Editing a minibinder against a Methylomonas integrase SAM-like domain protein

The target was the integrase SAM-like N-terminal domain-containing protein from Methylomonas.

Target sequence: MSILVKQIQSLAHHYVRQGAKAHRRLQVGRMIKFVEFIEQTERPHNLHEIGKRHVIAFWKTHRDLAPKTAHAYWLALCVIWEWTDKPGQPPKPLCIAECDTEHKPAGIPKTSGNQHNISDQNTLHEGDQP

Starting binder sequence: SEEEEILAEIDRIFAELLRILIRIFRENNASEVEILRILTDFFDEYPELTGGGPSDELNDEMDDFFQ

Predicted structure:
């Protein structure tokens, strides 16, 4: 059992007893899944070391989550933010943020045909590429 | 609708199967993390089923386990 998972379990005892036990238990499971993801590449010693970059990496790797599931993970991360006394909120899921703010201004119509790519519409700055 | 009734019945069956699996794991000394992983994987994959969480009976059994 990892160090971060043990810390989550220690804090979760009080959290689960605050009410809505079914929901809070699932949220603890989601927190555990998140920290196990972090531990695939890093070995933080304390939950306080978790930051925005870890959350962003989680969203980038888990783009296939259903929107309802992604929102549930975001809420679980909010609990970790509170436990570690961080200001504000963790970064929101990419699927939710993309839906709220993404407009295809002169972007690529993804559905029918990839007929055109507006030559100068994206932020893809390739410099000199062979 | 008939589709809603079918989904509700599937939801009851899955909740009952999950409850049985967790009880078996508890009787075989599964860790709290292992049980939470099973629950999380199920509801992450099927967010529309089971009303978003384990039943009260399952929660009571988990309370005894997670002391």
């Amino acid at each position: 059992m990892s160090i971060l998972v043990k810390q989550i379990q220690s804090l979760a005892h009080h959290y689960v007893r605050q009410g809505a036990k079914a929901h809070r238990r699932l949220q603890v499971g989601r927190m555990i899944k998140f920290v196990e993801f972090i531990e695939q590449t890093e070995r933080p010693h304390n939950l306080h070391e978790i930051g925005k970059r870890h959350v962003i990496a989680f969203w980038k790797t888990h783009r296939d989550l259903a929107p309802k599931t992604a929102h549930a993970y975001w809420l679980a991360l909010c609990v970790i933010w509170e436990w570690t006394d961080k200001p504000g909120q963790p970064p929101k899921p990419l699927c939710i943020a993309e839906c709220d703010t993404e407009h295809k201004p002169a972007g690529i119509p993804k559905t029918s045909g990839n007929q055109h790519n507006i030559s100068d519409q994206n932020t893809l700055h390739e410099g000199d590429q062979p | 609708s008939e589709e809603e009734e079918i989904l509700a019945e599937i939801d009851r069956i899955f909740a009952e199967l999950l409850r049985i699996l967790i009880r078996i794991f508890r009787e075989n000394n599964a860790s709290e993390v292992e049980i939470l992983r099973i629950l999380t994987d199920f509801f992450d994959e099927y967010p529309e089923l089971t009303g978003g969480g384990p039943s009260d009976e399952l929660n009571d059994e988990m309370d005894d386990f997670f002391q």

All structures and outcomes were computed predictions, not assay measurements.

In round 1, the predicted effect of D44E on affinity was detrimental. On binder helix 2, D44 had formed salt bridges with target R30 and K33 and lain against target T69 and Y73, with hydrogen bonds to both. The variant could not be placed confidently on the target. Glutamate keeps the charge but adds a methylene, so this site probably depended on side-chain length.

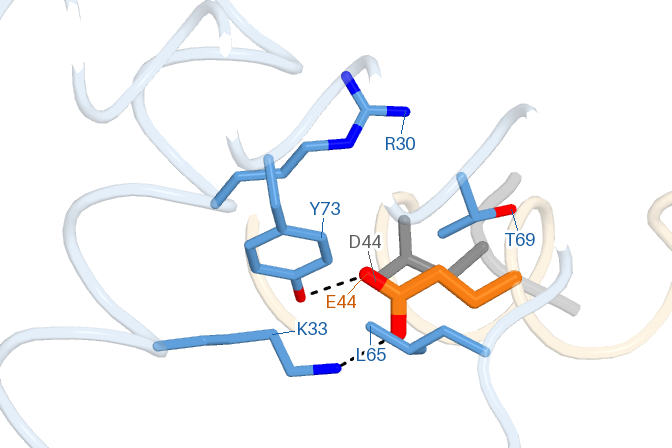
D44E, with the old side chain in gray, the new one in orange and target R30, K33, L65, T69 and Y73 in blue. Only one of the repeated predictions is pictured each time, with dashes for its possible hydrogen bonds; the text follows the consensus of the predictions, so the two can differ.

Where V33D/D44E/N59L was made in round 2, predicted affinity fell. Binder V33 had touched target I32, while N59 on binder helix 3 had met target K21, A22 and R25. No reliable binding mode emerged. D44E could have been enough to explain the loss, although a charge beside the hydrophobic target I32 may have added to it.

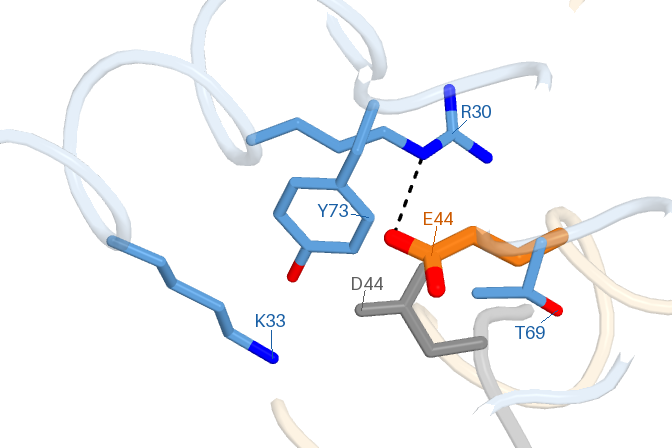
D44E in round 2, among target R30, K33, T69 and Y73.

The round 3 mutant, R37Y/T40D/N59D, was predicted to be affinity-reducing, and its position on the target was uncertain. Binder R37 had formed a salt bridge with target E36, which tyrosine cannot reproduce. Binder T40 had rested against target G29 and R30, where aspartate may have been costly to bury. The edits' separate effects were unresolved.

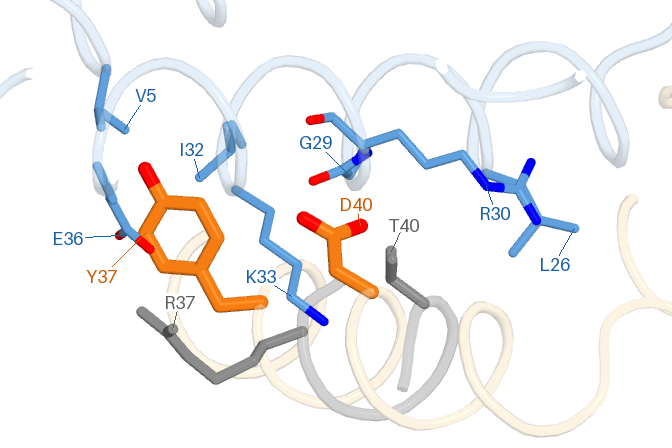
T40D and R37Y laid onto the earlier pose, near target G29, R30, I32 and E36.

In round 4, no effect on affinity was expected from N59L, and the starting sequence remained the working design. Leucine kept the contact with target A22 but gave up target K21 and the hydrogen bond to target R25. Those interactions apparently contributed little, or were offset by nonpolar contact.

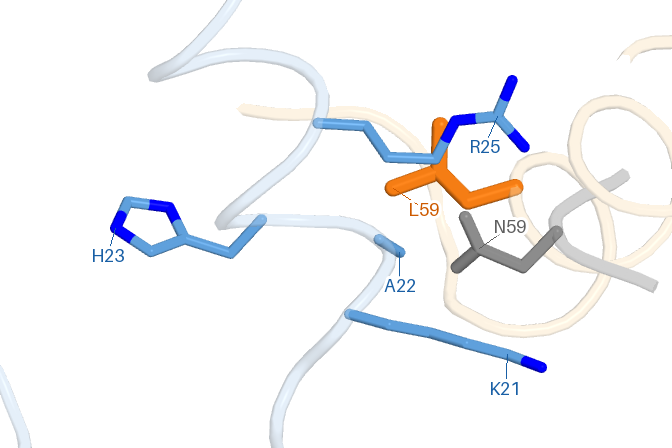
N59L beside target K21, A22, H23 and R25.

With D44T/D63Q/Q67N in round 5, modelled affinity declined, and no dependable complex was obtained. The edits removed the charges that had paired binder D44 with target R30 and K33, and binder D63 with target K21 and R25. Binder Q67 had no stable partner, so the lost acids were the likelier cause.

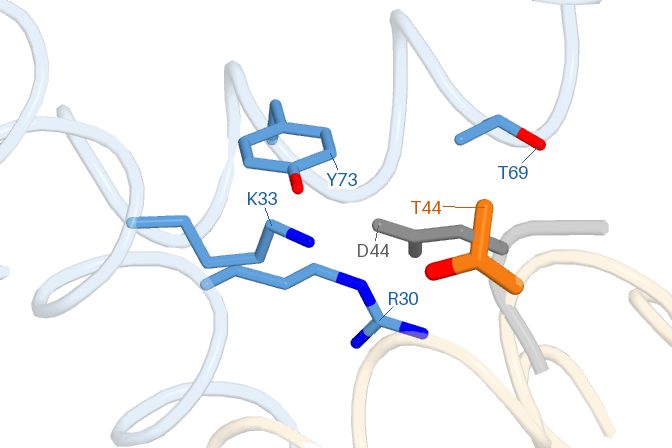
D44T with target R30, K33, T69 and Y73.

Round 6 tested L17K/T40D/P47Y, which the prediction classed as affinity-reducing. Binder P47 had leaned on target K68, whereas L17 on helix 1 had made no lasting target contact. The new contacts could not be determined. T40D had now appeared in two unfavorable combinations, which suggested, without isolating it, that an acid was poorly suited to the surface at target G29.

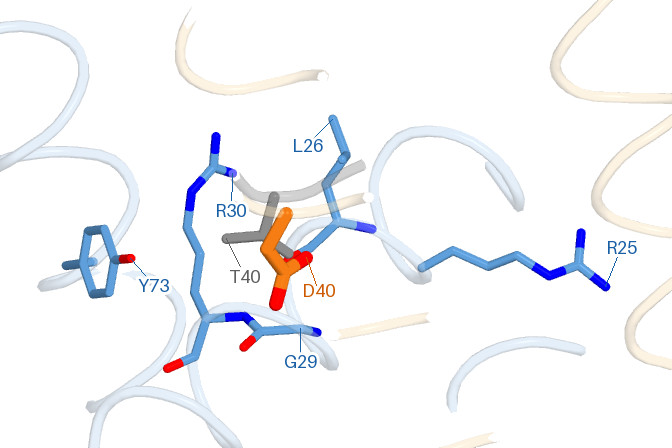
T40D laid onto the earlier pose, near target L26, G29 and R30.

In round 7, the computed effect of D41E/G52S/F66K on affinity was beneficial, and all three edits entered the working design. Binder E41 retained the salt bridge to target K33. In the binder loop, S52 lost glycine's faint contact with target L26, and on helix 3, K66 only grazed target H13, whereas phenylalanine had lain against target R25. These contacts did not explain the gain.

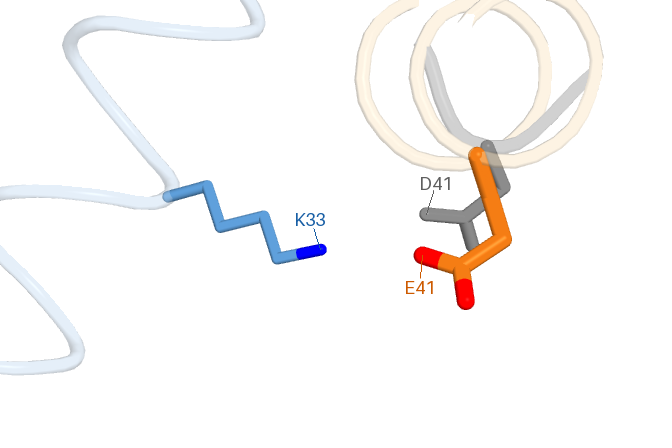
D41E next to target K33.

Where T40Y was made in round 8, predicted affinity dropped sharply, and the binder had no well-defined placement. Threonine had sat against target G29 and R30. Because glycine has no side chain, a partner helix can approach it closely, and the bulky tyrosine ring probably prevented that approach.

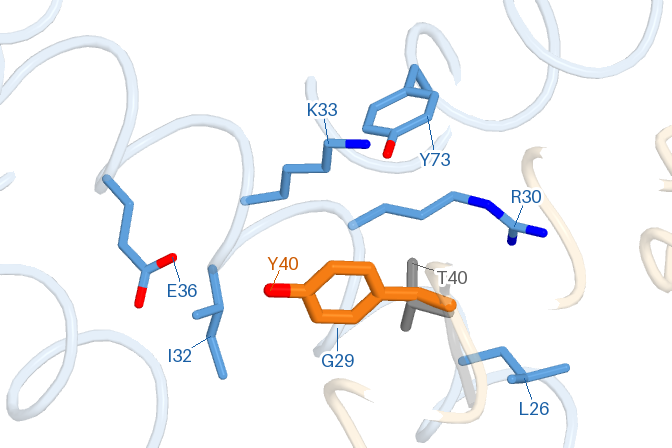
T40Y among target L26, G29, R30, K33 and Y73.

The round 9 mutant, T40N/D44E/K66F, was predicted to be strongly affinity-reducing and yielded no trustworthy arrangement. It put a polar amide at the position facing target G29 and again lengthened the acid that had engaged target R30, T69 and Y73. D44E was a likely contributor, but the effects of T40N and the restored binder F66 could not be separated from it.

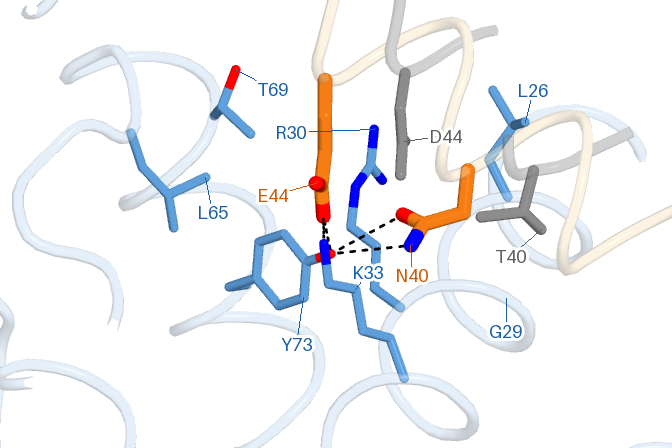
D44E and T40N near target G29, R30, T69 and Y73.

In round 10, the modelled effect of V33R/L36Q/N59V on affinity was detrimental. Binder V33 had nestled among target M1, V5, Q9 and I32, binder L36 had lain along target R25, and binder N59 had hydrogen-bonded to target R25 and the A22 backbone. The variant's geometry was uncertain. Replacing two hydrophobic contact residues with polar ones plausibly weakened the helix 2 face, though N59V may also have mattered.

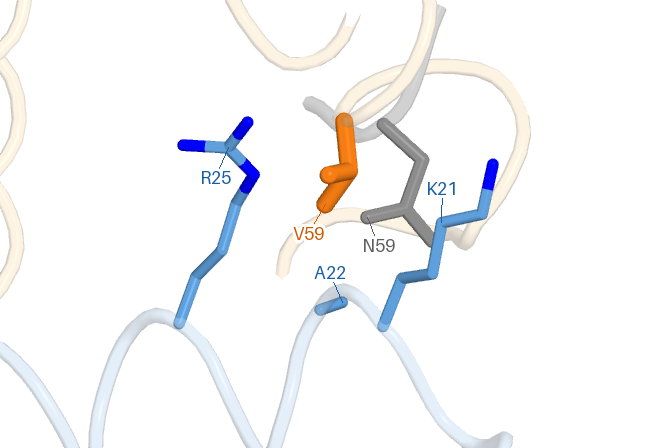
N59V beside target K21, A22 and R25.

With P47I in round 11, predicted affinity climbed, and the edit was carried forward. Isoleucine kept proline's contact with target K68, while other contacts shifted. Binder L36 reached target V28, binder M62 reached target A22, and binder G51 gained a backbone hydrogen bond to target K68. Binder D44 lost its backbone hydrogen bond to target T69, and binder N59 lost its contact with target K21 and its bond to the target A22 backbone. Removing a rigid proline late in helix 2 may have let the binder settle more favorably.

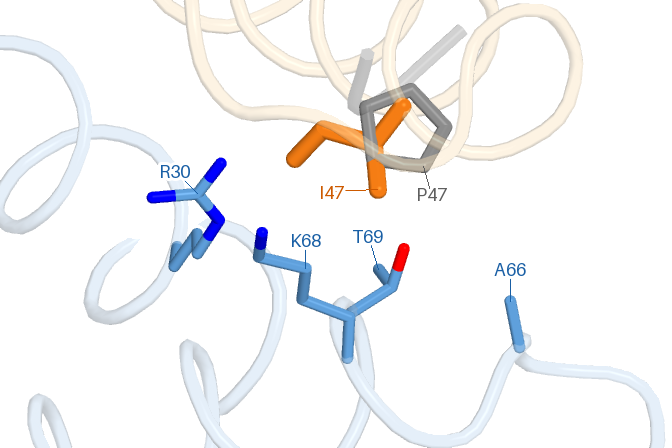
P47I with target R30, A66, K68 and T69.

Round 12 tested T40V/N59L/K66F, which was predicted to be strongly affinity-enhancing and became the working design. Binder V40 kept target G29 and R30 and added L26, while binder L59 engaged target A22 and H23. Binder F66 lay against target R25, replacing a lysine that had by then come close to that like charge. Elsewhere, binder M62 gained target L26 and binder V33 lost target M1. Valine has threonine's shape with a methyl in place of the hydroxyl, so better nonpolar packing and relief of repulsion were both plausible causes. No single edit could be credited.

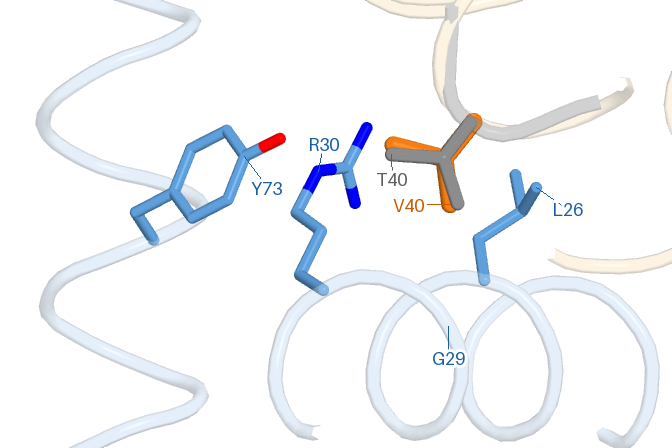
T40V near target L26, G29, R30 and Y73, with the old binder laid onto the new pose.

In round 13, the predicted effect of D44H/L49Q/D63Q on affinity was severely detrimental, leaving no credible bound structure. Binder L49 had no regular target partner, and binder D63 had hydrogen-bonded to the target A22 backbone. At binder position 44, the larger, mostly neutral histidine was unlikely to replace aspartate's salt bridge to target R30 and hydrogen bond to target Y73, although the other edits may have shared in the loss.

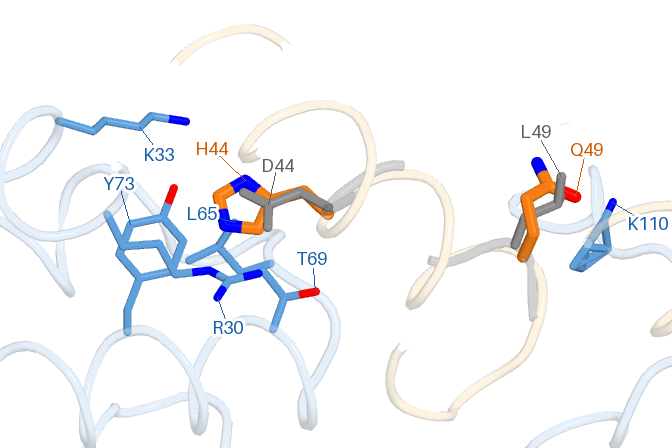
D44H and L49Q laid onto the earlier pose, with target R30, T69, Y73 and K110.

Where E5R/S52G/G53D was made in round 14, computed affinity was preserved, and the edits were not kept. Binder position 5 still made no consistent target contact, and position 52 still only brushed target K68. Binder D53 gained packing and a salt bridge with that lysine, but binder G51 lost its backbone hydrogen bond to it. The gain and loss may have cancelled.

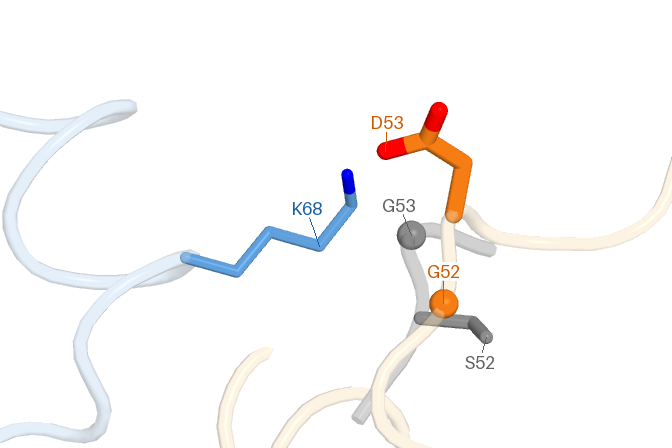
S52G and G53D beside target K68.

The round 15 mutant, E3M/R37H/D63V, was modelled as strongly affinity-reducing. Binder H37 made only a hydrogen bond to target E36, where arginine had formed a salt bridge. Binder V63 still touched target A22 but no longer hydrogen-bonded to its backbone, and binder D44 lost its bond to target Y73. Since binder position 3 had no stable contact either way, these weakened polar links were the more probable explanation.

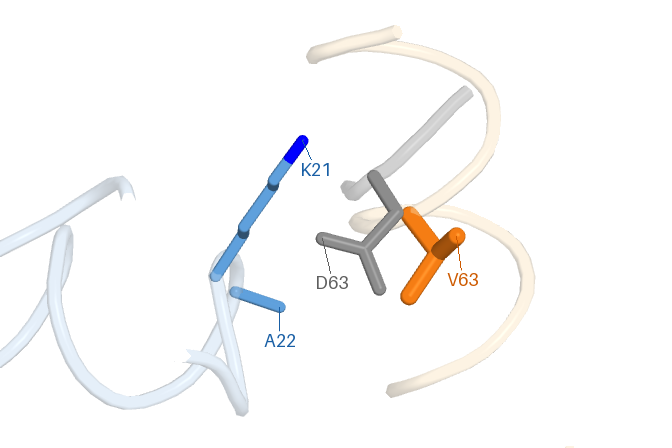
D63V next to target K21 and A22.

In round 16, L49E had no appreciable predicted effect on affinity and was not adopted. Neither side chain at this helix 2 position engaged the target persistently, which probably explained why a new charge was tolerated.

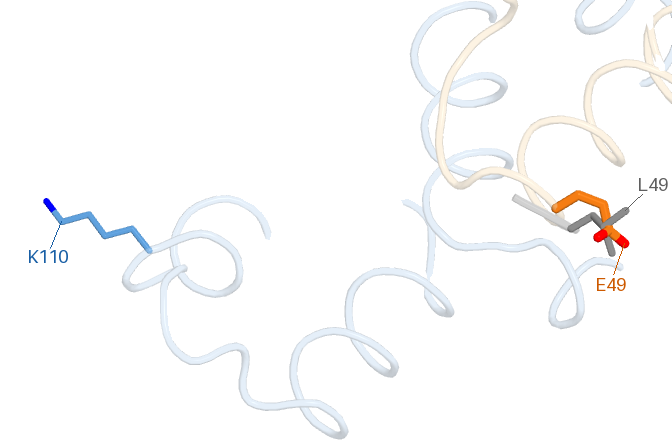
L49E with target K110.

With I6L in round 17, expected affinity held steady, and the working design was unchanged. The edit exchanged similar hydrophobic residues on binder helix 1, neither of which maintained contact with the target.

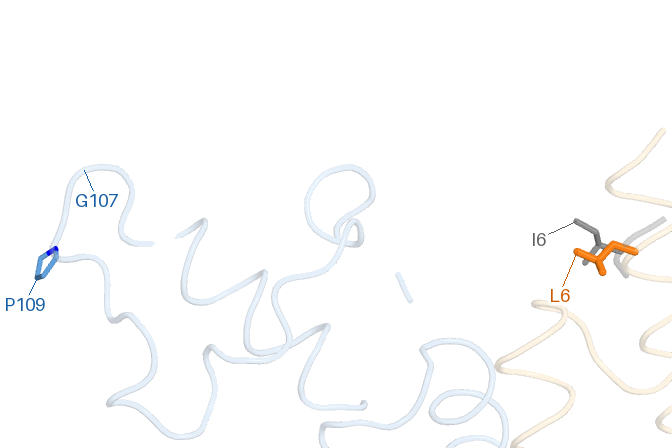
I6L with target G107 and P109.

Round 18 tested I47L, which was predicted to be affinity-neutral, so isoleucine was retained. Both residues rested against target K68 and T69, suggesting that this site accepted an aliphatic side chain with either branching pattern.

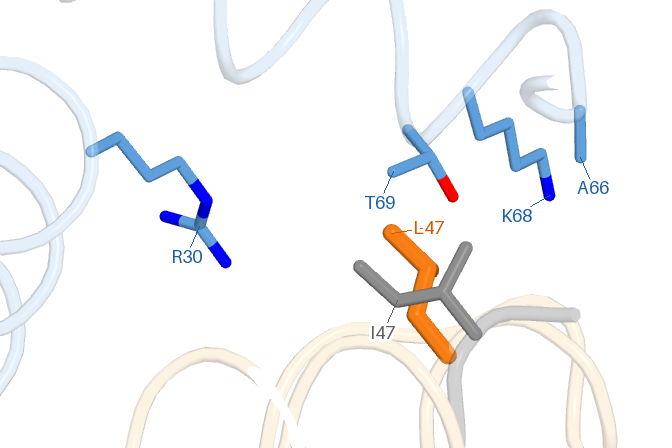
I47L among target R30, A66, K68 and T69.

In round 19, the computed effect of F66L on affinity was highly detrimental. Leucine still met target R25 and even added a backbone hydrogen bond to it, so the contacts alone did not explain the loss. A flat aromatic ring may have suited arginine's guanidinium group better. Phenylalanine had been removed in the favorable round 7 combination, however, so its value may have depended on the surrounding edits.

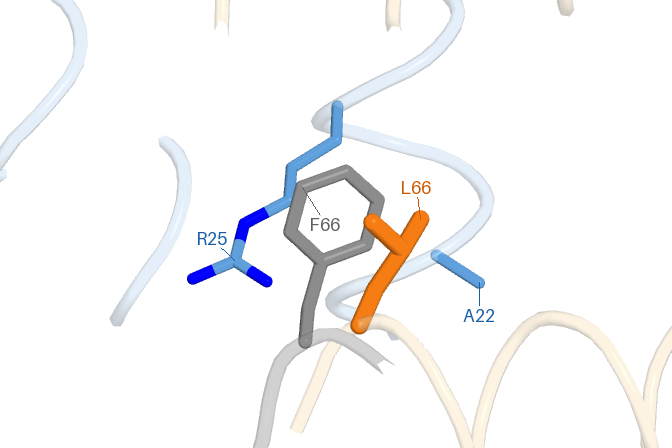
F66L beside target A22 and R25.

The best design overall was the working design from round 12. It differed from the start by T40V/D41E/P47I/G52S/N59L and was predicted to bind far better, with a confidently modelled interface.

Final binder sequence: SEEEEILAEIDRIFAELLRILIRIFRENNASEVEILRILVEFFDEYIELTGSGPSDELLDEMDDFFQ

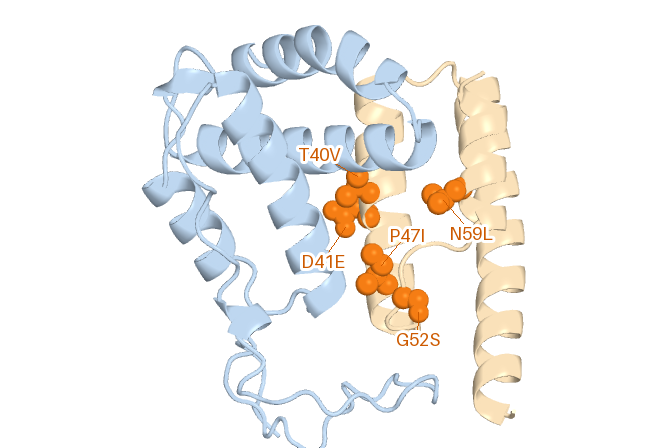
The final complex, with the target in pale blue, the binder in pale orange and side chains that differ from the start as orange spheres.

Overall, the predictions favored a hydrophobic face on binder helices 2 and 3, laid along target A22 to I32. On helix 2, this comprised V33, L36, F43 and a compact valine at position 40 opposite target G29, with isoleucine or leucine at 47 reaching target K68 and T69. On helix 3, binder L59 and M62 covered target A22, and an aromatic F66 was preferred to leucine against target R25. The favored polar partners were binder D44 for target R30 and Y73, binder R37 for target E36, and binder D63 for the target A22 backbone. Binder E32, never edited, also paired with target R25.

The predictions disfavored a longer acid at binder position 44, a bulky ring at 40 and proline at 47. Less certainly, because the edits came in groups, they argued against removing the charges at 37, 44 or 63, placing aspartate or asparagine at 40, and making 33 and 36 polar. The neutral edits at binder positions 5, 6, 49, 52 and 53 suggested more freedom outside the main contact face.